Biochemist: A methionine lies among the glutamates of one helix at this site, on the anaerobic ribonucleoside-triphosphate reductase-activating protein from Bacillota. The binder is a nanobody, numbered straight along its chain.

The target sequence is: MHLRIAGIVSESVVDGPGVRYVVFGQGCPHACEDCQNPDTWDPKGGYETTTRELFKQIRKAPSCVRGVTLSGGEPFMQAAEMAELARRVHEIGMDVVTYTGYVYEELLIMAAEDPAVQLLLDQTDLLVDGPFKKDLKDIGLRFRGSSNQRLIDMKATRQQSKLVLLPEIK

The starting nanobody is: QVQLVESGGGLVQAGGSLRLSCAASGIIFSKYTFAWYRQDPGKQRALVARIFMNGAAFYDDSVKGRFTISRDNAKNTVHLQMNSLKPEDTAVYYCNAGNWRTMNNYWGQGTQVTVSS

In silico complex, binder last:
């Protein structure tokens, strides 16, 4: 599947638990003040690639890479493509972290309109939800920029059919 | 040319009500999700409410039970009914139209709401 990305980071320690291969998607409707990725807002920016090409690179990642993080602009703007990539990542025993400027409850409503949103939710192991809010910024937070954002254990949330937060990681 | 034009802002006493309207032109209205955002001076825009193409609504916790978002596809308008207003609701309110699959995203110029105590 074709998708637009702003770039990748092959080994990151700041974009989720463990060492991550990070895919920064292109396009973001949120326009957060002091956004860490403002170059990702323009849906015509970045460059085109494919889920097949990205998976080839991920498959060759060093054994220290625990999983893939979907970040950038807004991954749910390309939910079908990101879900296909996440599905392939799971086939090789890696996990998936997804960052979103939406809150989880919004994504549930969106999923009712678009099965691709549900597919990406189903393929996400850890969801970091919520927009970055400058007035709630806290540099002491692990894997979050502001205190309104949540670390959601998606496996437990699906199993229990209710929101389950990951304990704060220090 | 896409235009979103907000109206219905103004000054109101706490406990009062206002109804904001957003008239949309230059888009196929039924193909868009609409939202109201608000912005305090010196702060970022914050989501207040969103109404999806199927009519489902999402509200920020600070406004649940007090605000109602609605859409009229026949008139190409979106409304925000704001009841039980509080001074902290004082902000510039912006209409937003998005199609998150095509990455189109449009903003109005905003309308001021001021709630006096």
């Amino acid at each position: 599947m074709h998708l637009r990305i702003a770039g990748i980071v092959s080994e990151s320690v700041v974009d989720g638990p463990g060492v991550r291969y990070v895919v920064f998607g292109q396009g973001c409707p949120h326009a957060c003040e002091d956004c860490q990725n403002p170059d990702t807002w323009d849906p015509k920016g970045g460059y085109e690639t494919t889920t097949r090409e990205l998976f080839k690179q991920i498959r060759k990642a060093p054994s220290c890479v625990r999983g893939v993080t979907l970040s950038g602009g807004e991954p749910f703007m390309q939910a079908a493509e990101m879900a296909e990539l996440a599905r392939r990542v799971h086939e090789i025993g890696m996990d998936v972290v997804t960052y979103t400027g939406y809150v989880y409850e919004e994504l549930l409503i969106m999923a009712a309109e678009d099965p691709a949103v549900q597919l990406l939710l189903d393929q996400t192991d850890l969801l970091v939800d919520g927009p970055f809010k400058k007035d709630l910024k806290d540099i002491g937070l692990r894997f979050r920029g502001s205190s309104n954002q949540r670390l959601i254990d998606m496996k437990a949330t699906r199993q229990q059919s209710k929101l389950v937060l990951l304990p704060e990681i220090k | 040319q896409v235009q979103l034009v907000e109206s219905g802002g103004g000054l109101v006493q706490a406990g009062g009500s206002l109804r904001l309207s957003c008239a949309a032109s230059g888009i196929i209205f039924s193909k868009y999700t609409f939202a109201w955002y608000r912005q305090d001076p010196g702060k970022q825009r914050a989501l207040v409410a969103r109404i999806f193409m199927n009519g489902a609504a999402f509200y920020d916790d600070s406004v649940k039970g007090r605000f109602t978002i609605s859409r009229d596809n026949a008139k190409n308008t979106v409304h925000l009914q704001m009841n039980s207003l509080k001074p902290e609701d004082t902000a510039v309110y912006y209409c937003n139209a998005g199609n998150w699959r095509t990455m189109n995203n449009y903003w109005g110029q905003g309308t001021q709401v001021t709630v006096s105590s």

Structural biologist: That is the target's Met110, close to Glu105, Glu106, Glu113 and Asp114, and the nanobody's CDR2 and CDR3 loops meet this stretch. Every structure and outcome here is a computational prediction, with no assay behind it.

Biochemist: The first variant combines F58L and R101N. In CDR2, Phe58 rests on the target's Val103, Glu105 and Glu106, while Arg101 in CDR3 forms a salt bridge with Asp114.

Structural biologist: The pair is predicted to destabilize the complex, and no reliable binding arrangement emerges. Losing either the flat ring or the positive charge could be responsible.

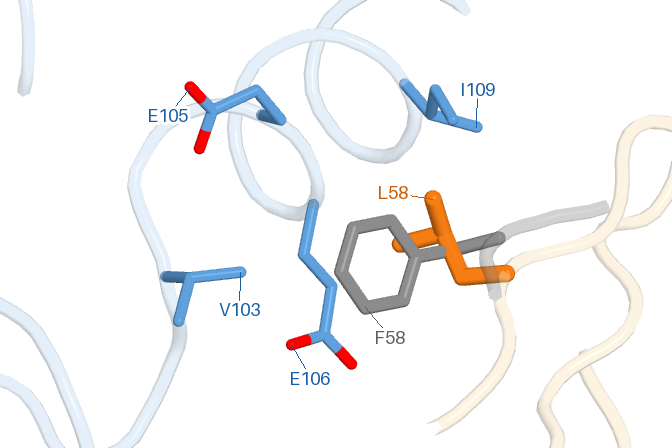
F58L near the target's Val103, Glu105 and Glu106, with the old side chain gray, the new one orange and target residues blue. Each close-up shows one of several predicted models, with close polar atoms joined by dashes; the text goes by what most predictions agree on, which may be fewer bonds.

Biochemist: What about A57F with W100F? Ala57 in CDR2 grazes the target's Ile109, and Trp100 in CDR3 lies against Met110, Asp114 and Val117.

Structural biologist: This comes out behind in the prediction, with the binder's placement uncertain. A ring at 57 may crowd the helix, or Phe100 may suit its partly polar surroundings poorly.

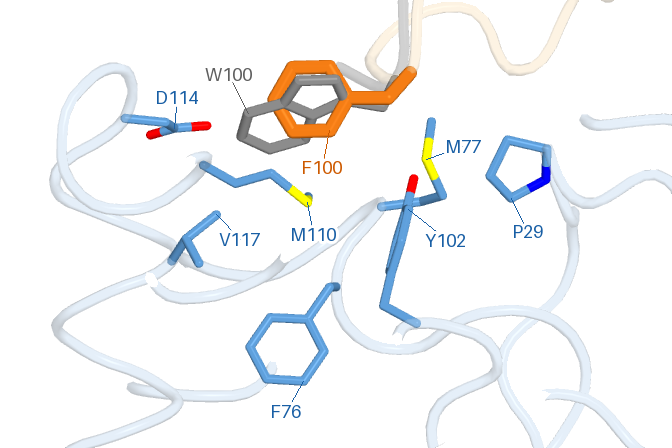
W100F with the target's Met110, Asp114 and Val117.

Biochemist: And W100H alone, replacing that same tryptophan?

Structural biologist: It is predicted to stabilize the complex and becomes the parent sequence. His100 gives up Val117, stays against Met110 and Asp114, and gains a hydrogen bond to Asp114. A compact, polar ring probably suits this border between a greasy side chain and a carboxylate.

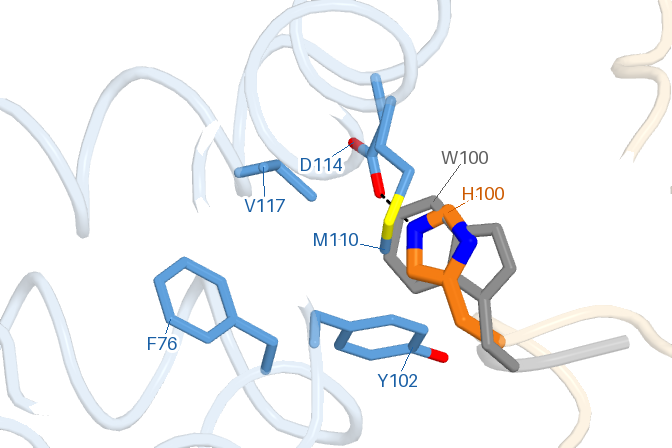
W100H beside the target's Met110, Asp114 and Val117.

Biochemist: R50H changes the CDR2 arginine that forms a salt bridge with the target's Glu106.

Structural biologist: The predicted effect is strongly negative, and the nanobody has no dependable docking position. Histidine is shorter and mostly uncharged at neutral pH, so it probably cannot replace that ion pair.

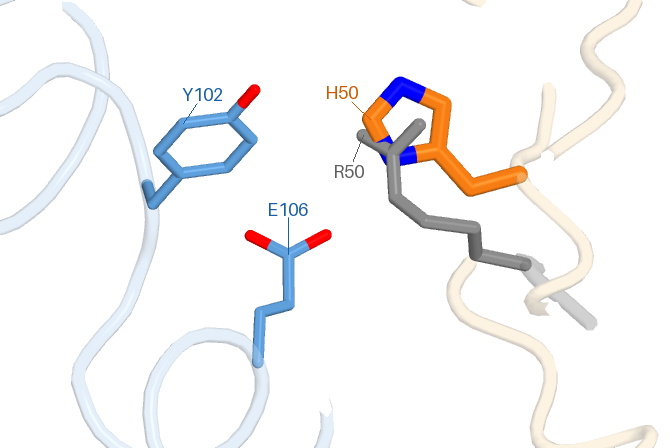
R50H with the target's Tyr102 and Glu106.

Biochemist: How does R101I fare, where the binder's arginine lies against Asp114 and pairs with its charge?

Structural biologist: It is expected to hurt badly, and no trustworthy arrangement is found. A branched hydrocarbon offers the aspartate neither charge nor hydrogen bonds, which likely makes it a poor neighbor.

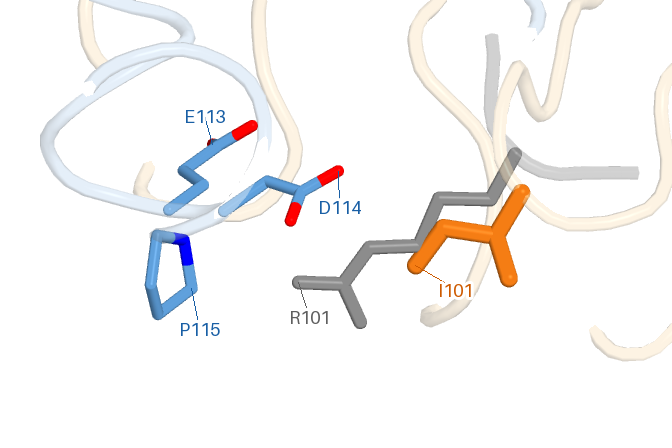
R101I near the target's Glu113 and Asp114.

Biochemist: Take F52Y with M53Y, both in CDR2. Phe52 covers the target's Glu106, Ile109 and Met110. Met53 leans on Glu113 and hydrogen-bonds to it through the binder's backbone.

Structural biologist: Together they are predicted to destabilize the complex. Tyr52 keeps its packing and adds a hydrogen bond to Glu106, while Tyr53 still touches Glu113 but loses the backbone bond. That loss may outweigh the gain, though neither substitution is seen alone.

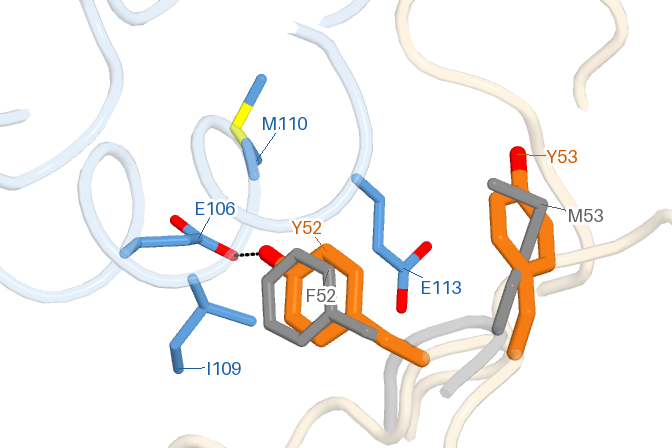
F52Y and M53Y against the target's Glu106, Ile109, Met110 and Glu113.

Biochemist: Then F58Y with M103G. Phe58 sits on the target's Val103, Glu105 and Glu106, and the binder's Met103, in CDR3, presses on Pro43 and Met77.

Structural biologist: This variant comes out far ahead in the prediction, and both substitutions enter the parent sequence. Tyr58 keeps the same partners, and Gly103 only brushes Pro29 and Met77. The contacts do not explain the gain. The hydroxyl might suit the acidic surroundings, or glycine might let CDR3 settle more comfortably.

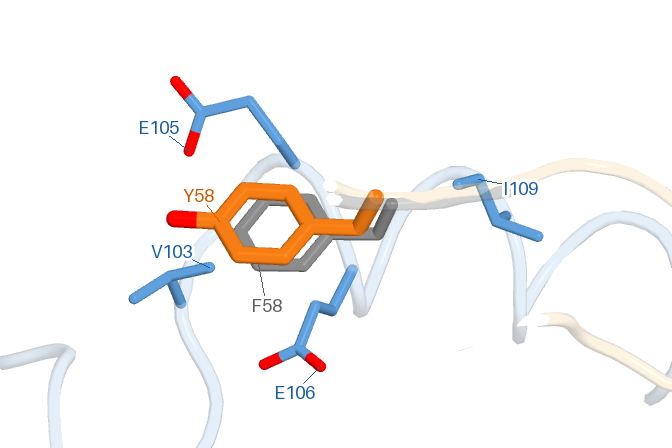
F58Y with the target's Val103, Glu105 and Glu106.

Biochemist: What happens with R101H and T102N in CDR3? Arg101 bridges to Asp114, and Thr102 lightly touches the target's Pro43 and Met77.

Structural biologist: A large negative effect is predicted. His101 makes only glancing contact with Met77 and Asp114, while Asn102 touches what threonine did. I suspect the loss of a long, positive side chain, although the change at 102 may contribute.

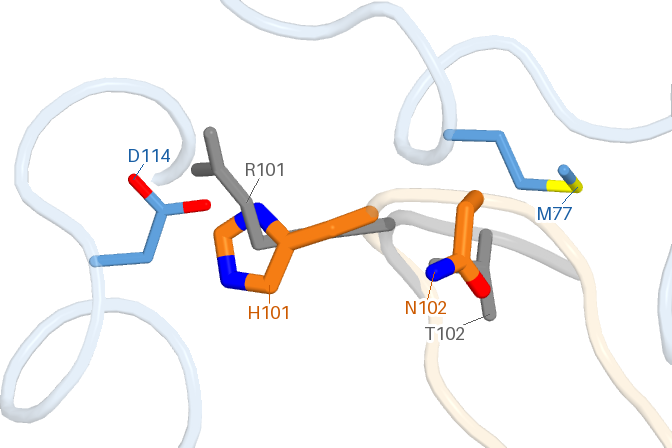
R101H and T102N with the target's Met77 and Asp114.

Biochemist: Y58R comes with T102S. The tyrosine lies over the target's Val103, Glu105 and Glu106, and the threonine just reaches Pro43 and Met77.

Structural biologist: They are expected to hurt severely, leaving the binding geometry unresolved. Arginine looks attractive near glutamates, but this spot may need a ring's flat face more than a charge. Serine's part cannot be separated out.

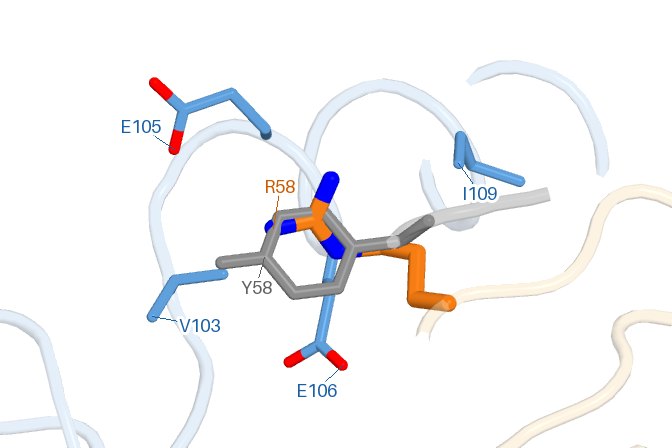
Y58R near the target's Val103, Glu105 and Glu106.

Biochemist: Consider N54D with G103A. Asn54 in CDR2 rests on the target's Glu113 and makes a backbone hydrogen bond to it, while Gly103 skims Pro29 and Met77.

Structural biologist: The pair falls far behind in the prediction, with no convincing placement. Aspartate would put a negative charge beside a glutamate, and alanine could restrict a loop shape that glycine allows. Either might be enough.

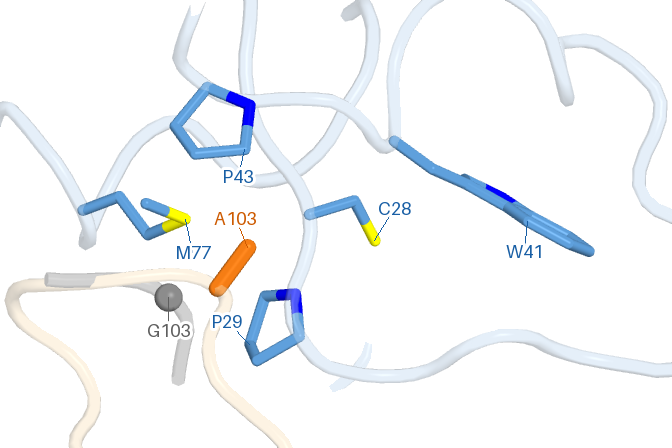
G103A near the target's Pro29, Pro43 and Met77.

Biochemist: And F52L with N105Y? Phe52 packs against Glu106, Ile109 and Met110, and the binder's Asn105, in CDR3, hydrogen-bonds to the backbone of the target's Pro29.

Structural biologist: These are predicted to destabilize the complex greatly, and the model settles on no clear arrangement. Leucine may cover the helix less well, or the bulky tyrosine may forfeit the bond to Pro29.

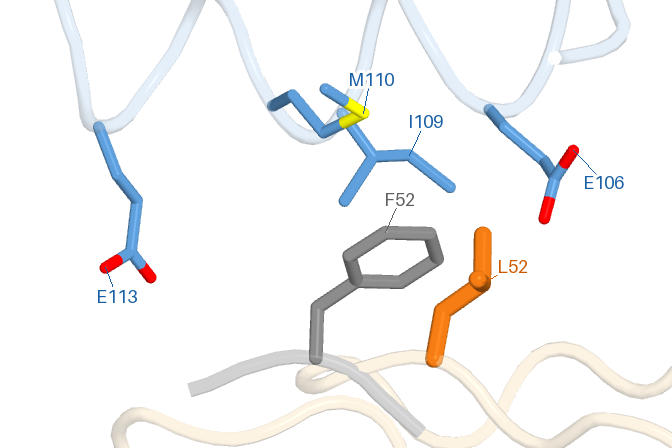
F52L with the target's Glu106, Ile109 and Met110.

Biochemist: R101K swaps the arginine paired with the target's Asp114 for lysine.

Structural biologist: The predicted effect is about neutral, so the parent sequence keeps arginine. Lys101 lies against Asp114 without the salt bridge. Set beside isoleucine, this suggests that a long, positive side chain matters more than that exact pairing.

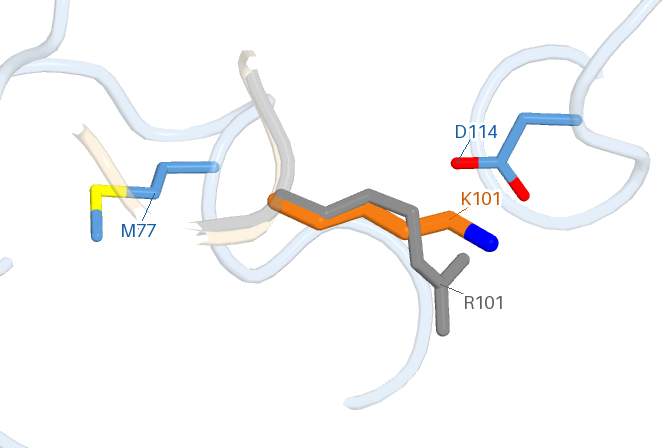
R101K with the target's Met77 and Asp114.

Biochemist: What of Y58A with G103L? Tyr58 spans the target's Val103, Glu105 and Glu106, and Gly103 is just in reach of Pro29 and Met77.

Structural biologist: The prediction puts this variant well behind, by a wide margin and without a credible docked structure. Alanine removes the ring's packing surface, and leucine returns bulk to CDR3. Both are plausible causes.

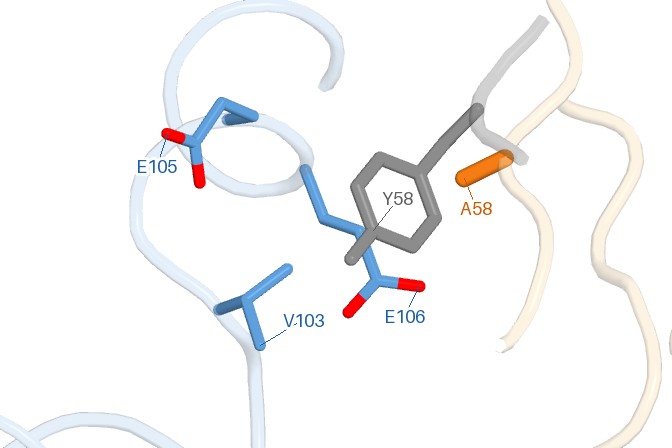
Y58A near the target's Val103, Glu105 and Glu106.

Biochemist: I28T in CDR1 is paired with N104E in CDR3. Neither original residue has a lasting contact with the target.

Structural biologist: The predicted effect is positive, and both join the parent sequence. Thr28 and Glu104 make no steady target contact either, so the interface gives no explanation. An indirect influence on loop shape is possible.

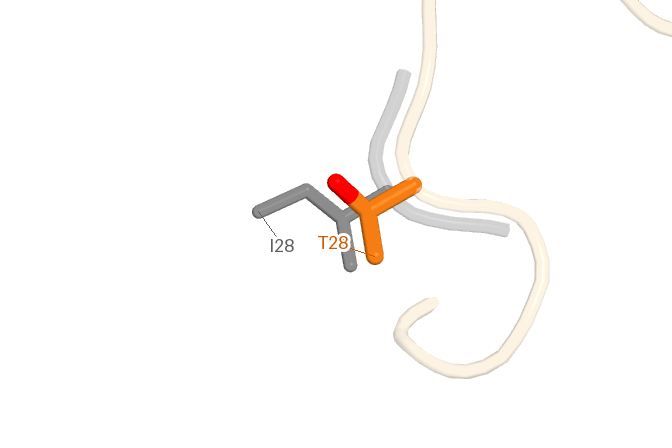
I28T, with no target residue close enough to draw.

Biochemist: Now A56G with R101K. Ala56 in CDR2 sits against the target's Ile109, and Arg101 has its salt bridge to Asp114.

Structural biologist: This is expected neither to help nor to hurt, and the parent sequence stands. Gly56 scarcely reaches Ile109, and Lys101 again touches Asp114 without a salt bridge. Since lysine alone changes little, the methyl group at 56 is probably a minor contributor.

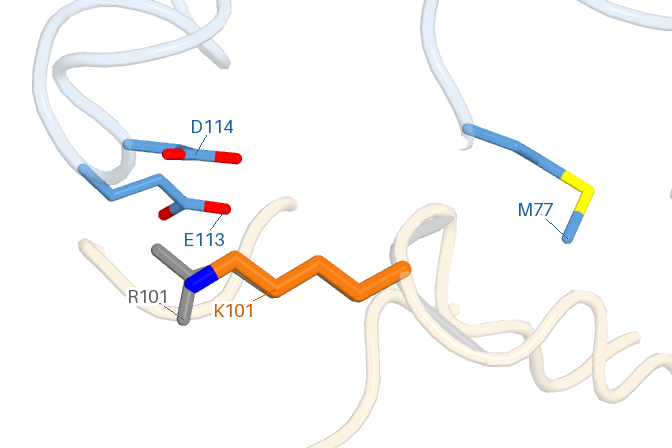
R101K near the target's Met77, Glu113 and Asp114.

Biochemist: How about M53D, where the binder's methionine lies on Glu113 and its backbone bonds to that residue?

Structural biologist: It comes out behind in the prediction. Asp53 hardly touches Glu113, and the backbone bonds from both 53 and 54 disappear, although Asn54 makes a different hydrogen bond to Glu113 and Arg50 gains packing on Glu106. Charge repulsion may shift the loop. The tyrosine variant also loses the bond from 53, so that backbone geometry seems to matter.

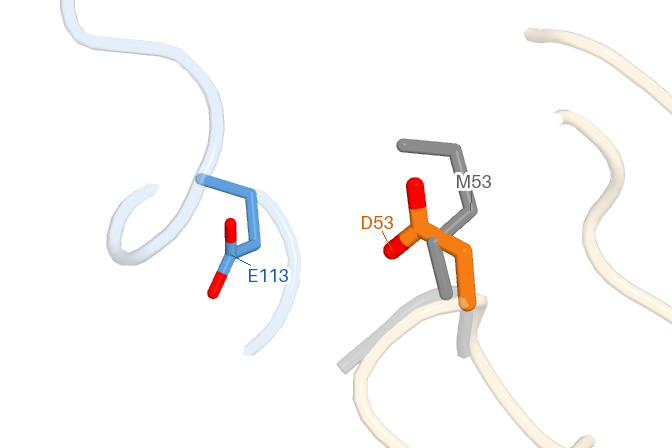
M53D beside the target's Glu113.

Biochemist: Which design is best overall?

Structural biologist: The one carrying I28T, F58Y, W100H, M103G and N104E. It comes out far ahead of the starting nanobody in the prediction, with a confidently modelled interface.

Its sequence is: QVQLVESGGGLVQAGGSLRLSCAASGITFSKYTFAWYRQDPGKQRALVARIFMNGAAYYDDSVKGRFTISRDNAKNTVHLQMNSLKPEDTAVYYCNAGNHRTGENYWGQGTQVTVSS

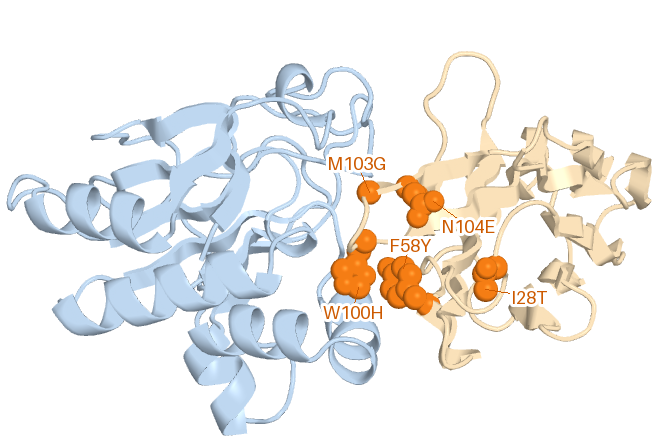
The whole final complex, with the target pale blue, the binder pale orange and side chains that differ from the start as orange spheres.

Biochemist: So what does this target want from a binder?

Structural biologist: The predictions favor positive and polar partners for its acidic residues, with rings over the hydrophobic surface between them. The clearest evidence, from single substitutions, supports the binder's Arg50 opposite Glu106, and His100 with arginine or lysine at 101 opposite Asp114. His100 also packs against Met110.

In CDR2, they favor keeping Phe52 on Ile109 and Met110, Tyr58 on the target's Val103 and its neighboring glutamates, and the backbone bonds from Met53 and Asn54 to Glu113. In CDR3, they favor Gly103, and Asn105 bonding to the target's Pro29. Most of these preferences rest on paired substitutions and are less certain. Framework residues Lys43 and Gln44 also touch the target, around Asp135 and Glu33, but no variant probes them.

The predictions argue against an acidic residue facing Glu113 and against short, uncharged replacements for either arginine. More tentatively, they discourage removing the rings at 52 and 58 or adding a side chain at the binder's position 103.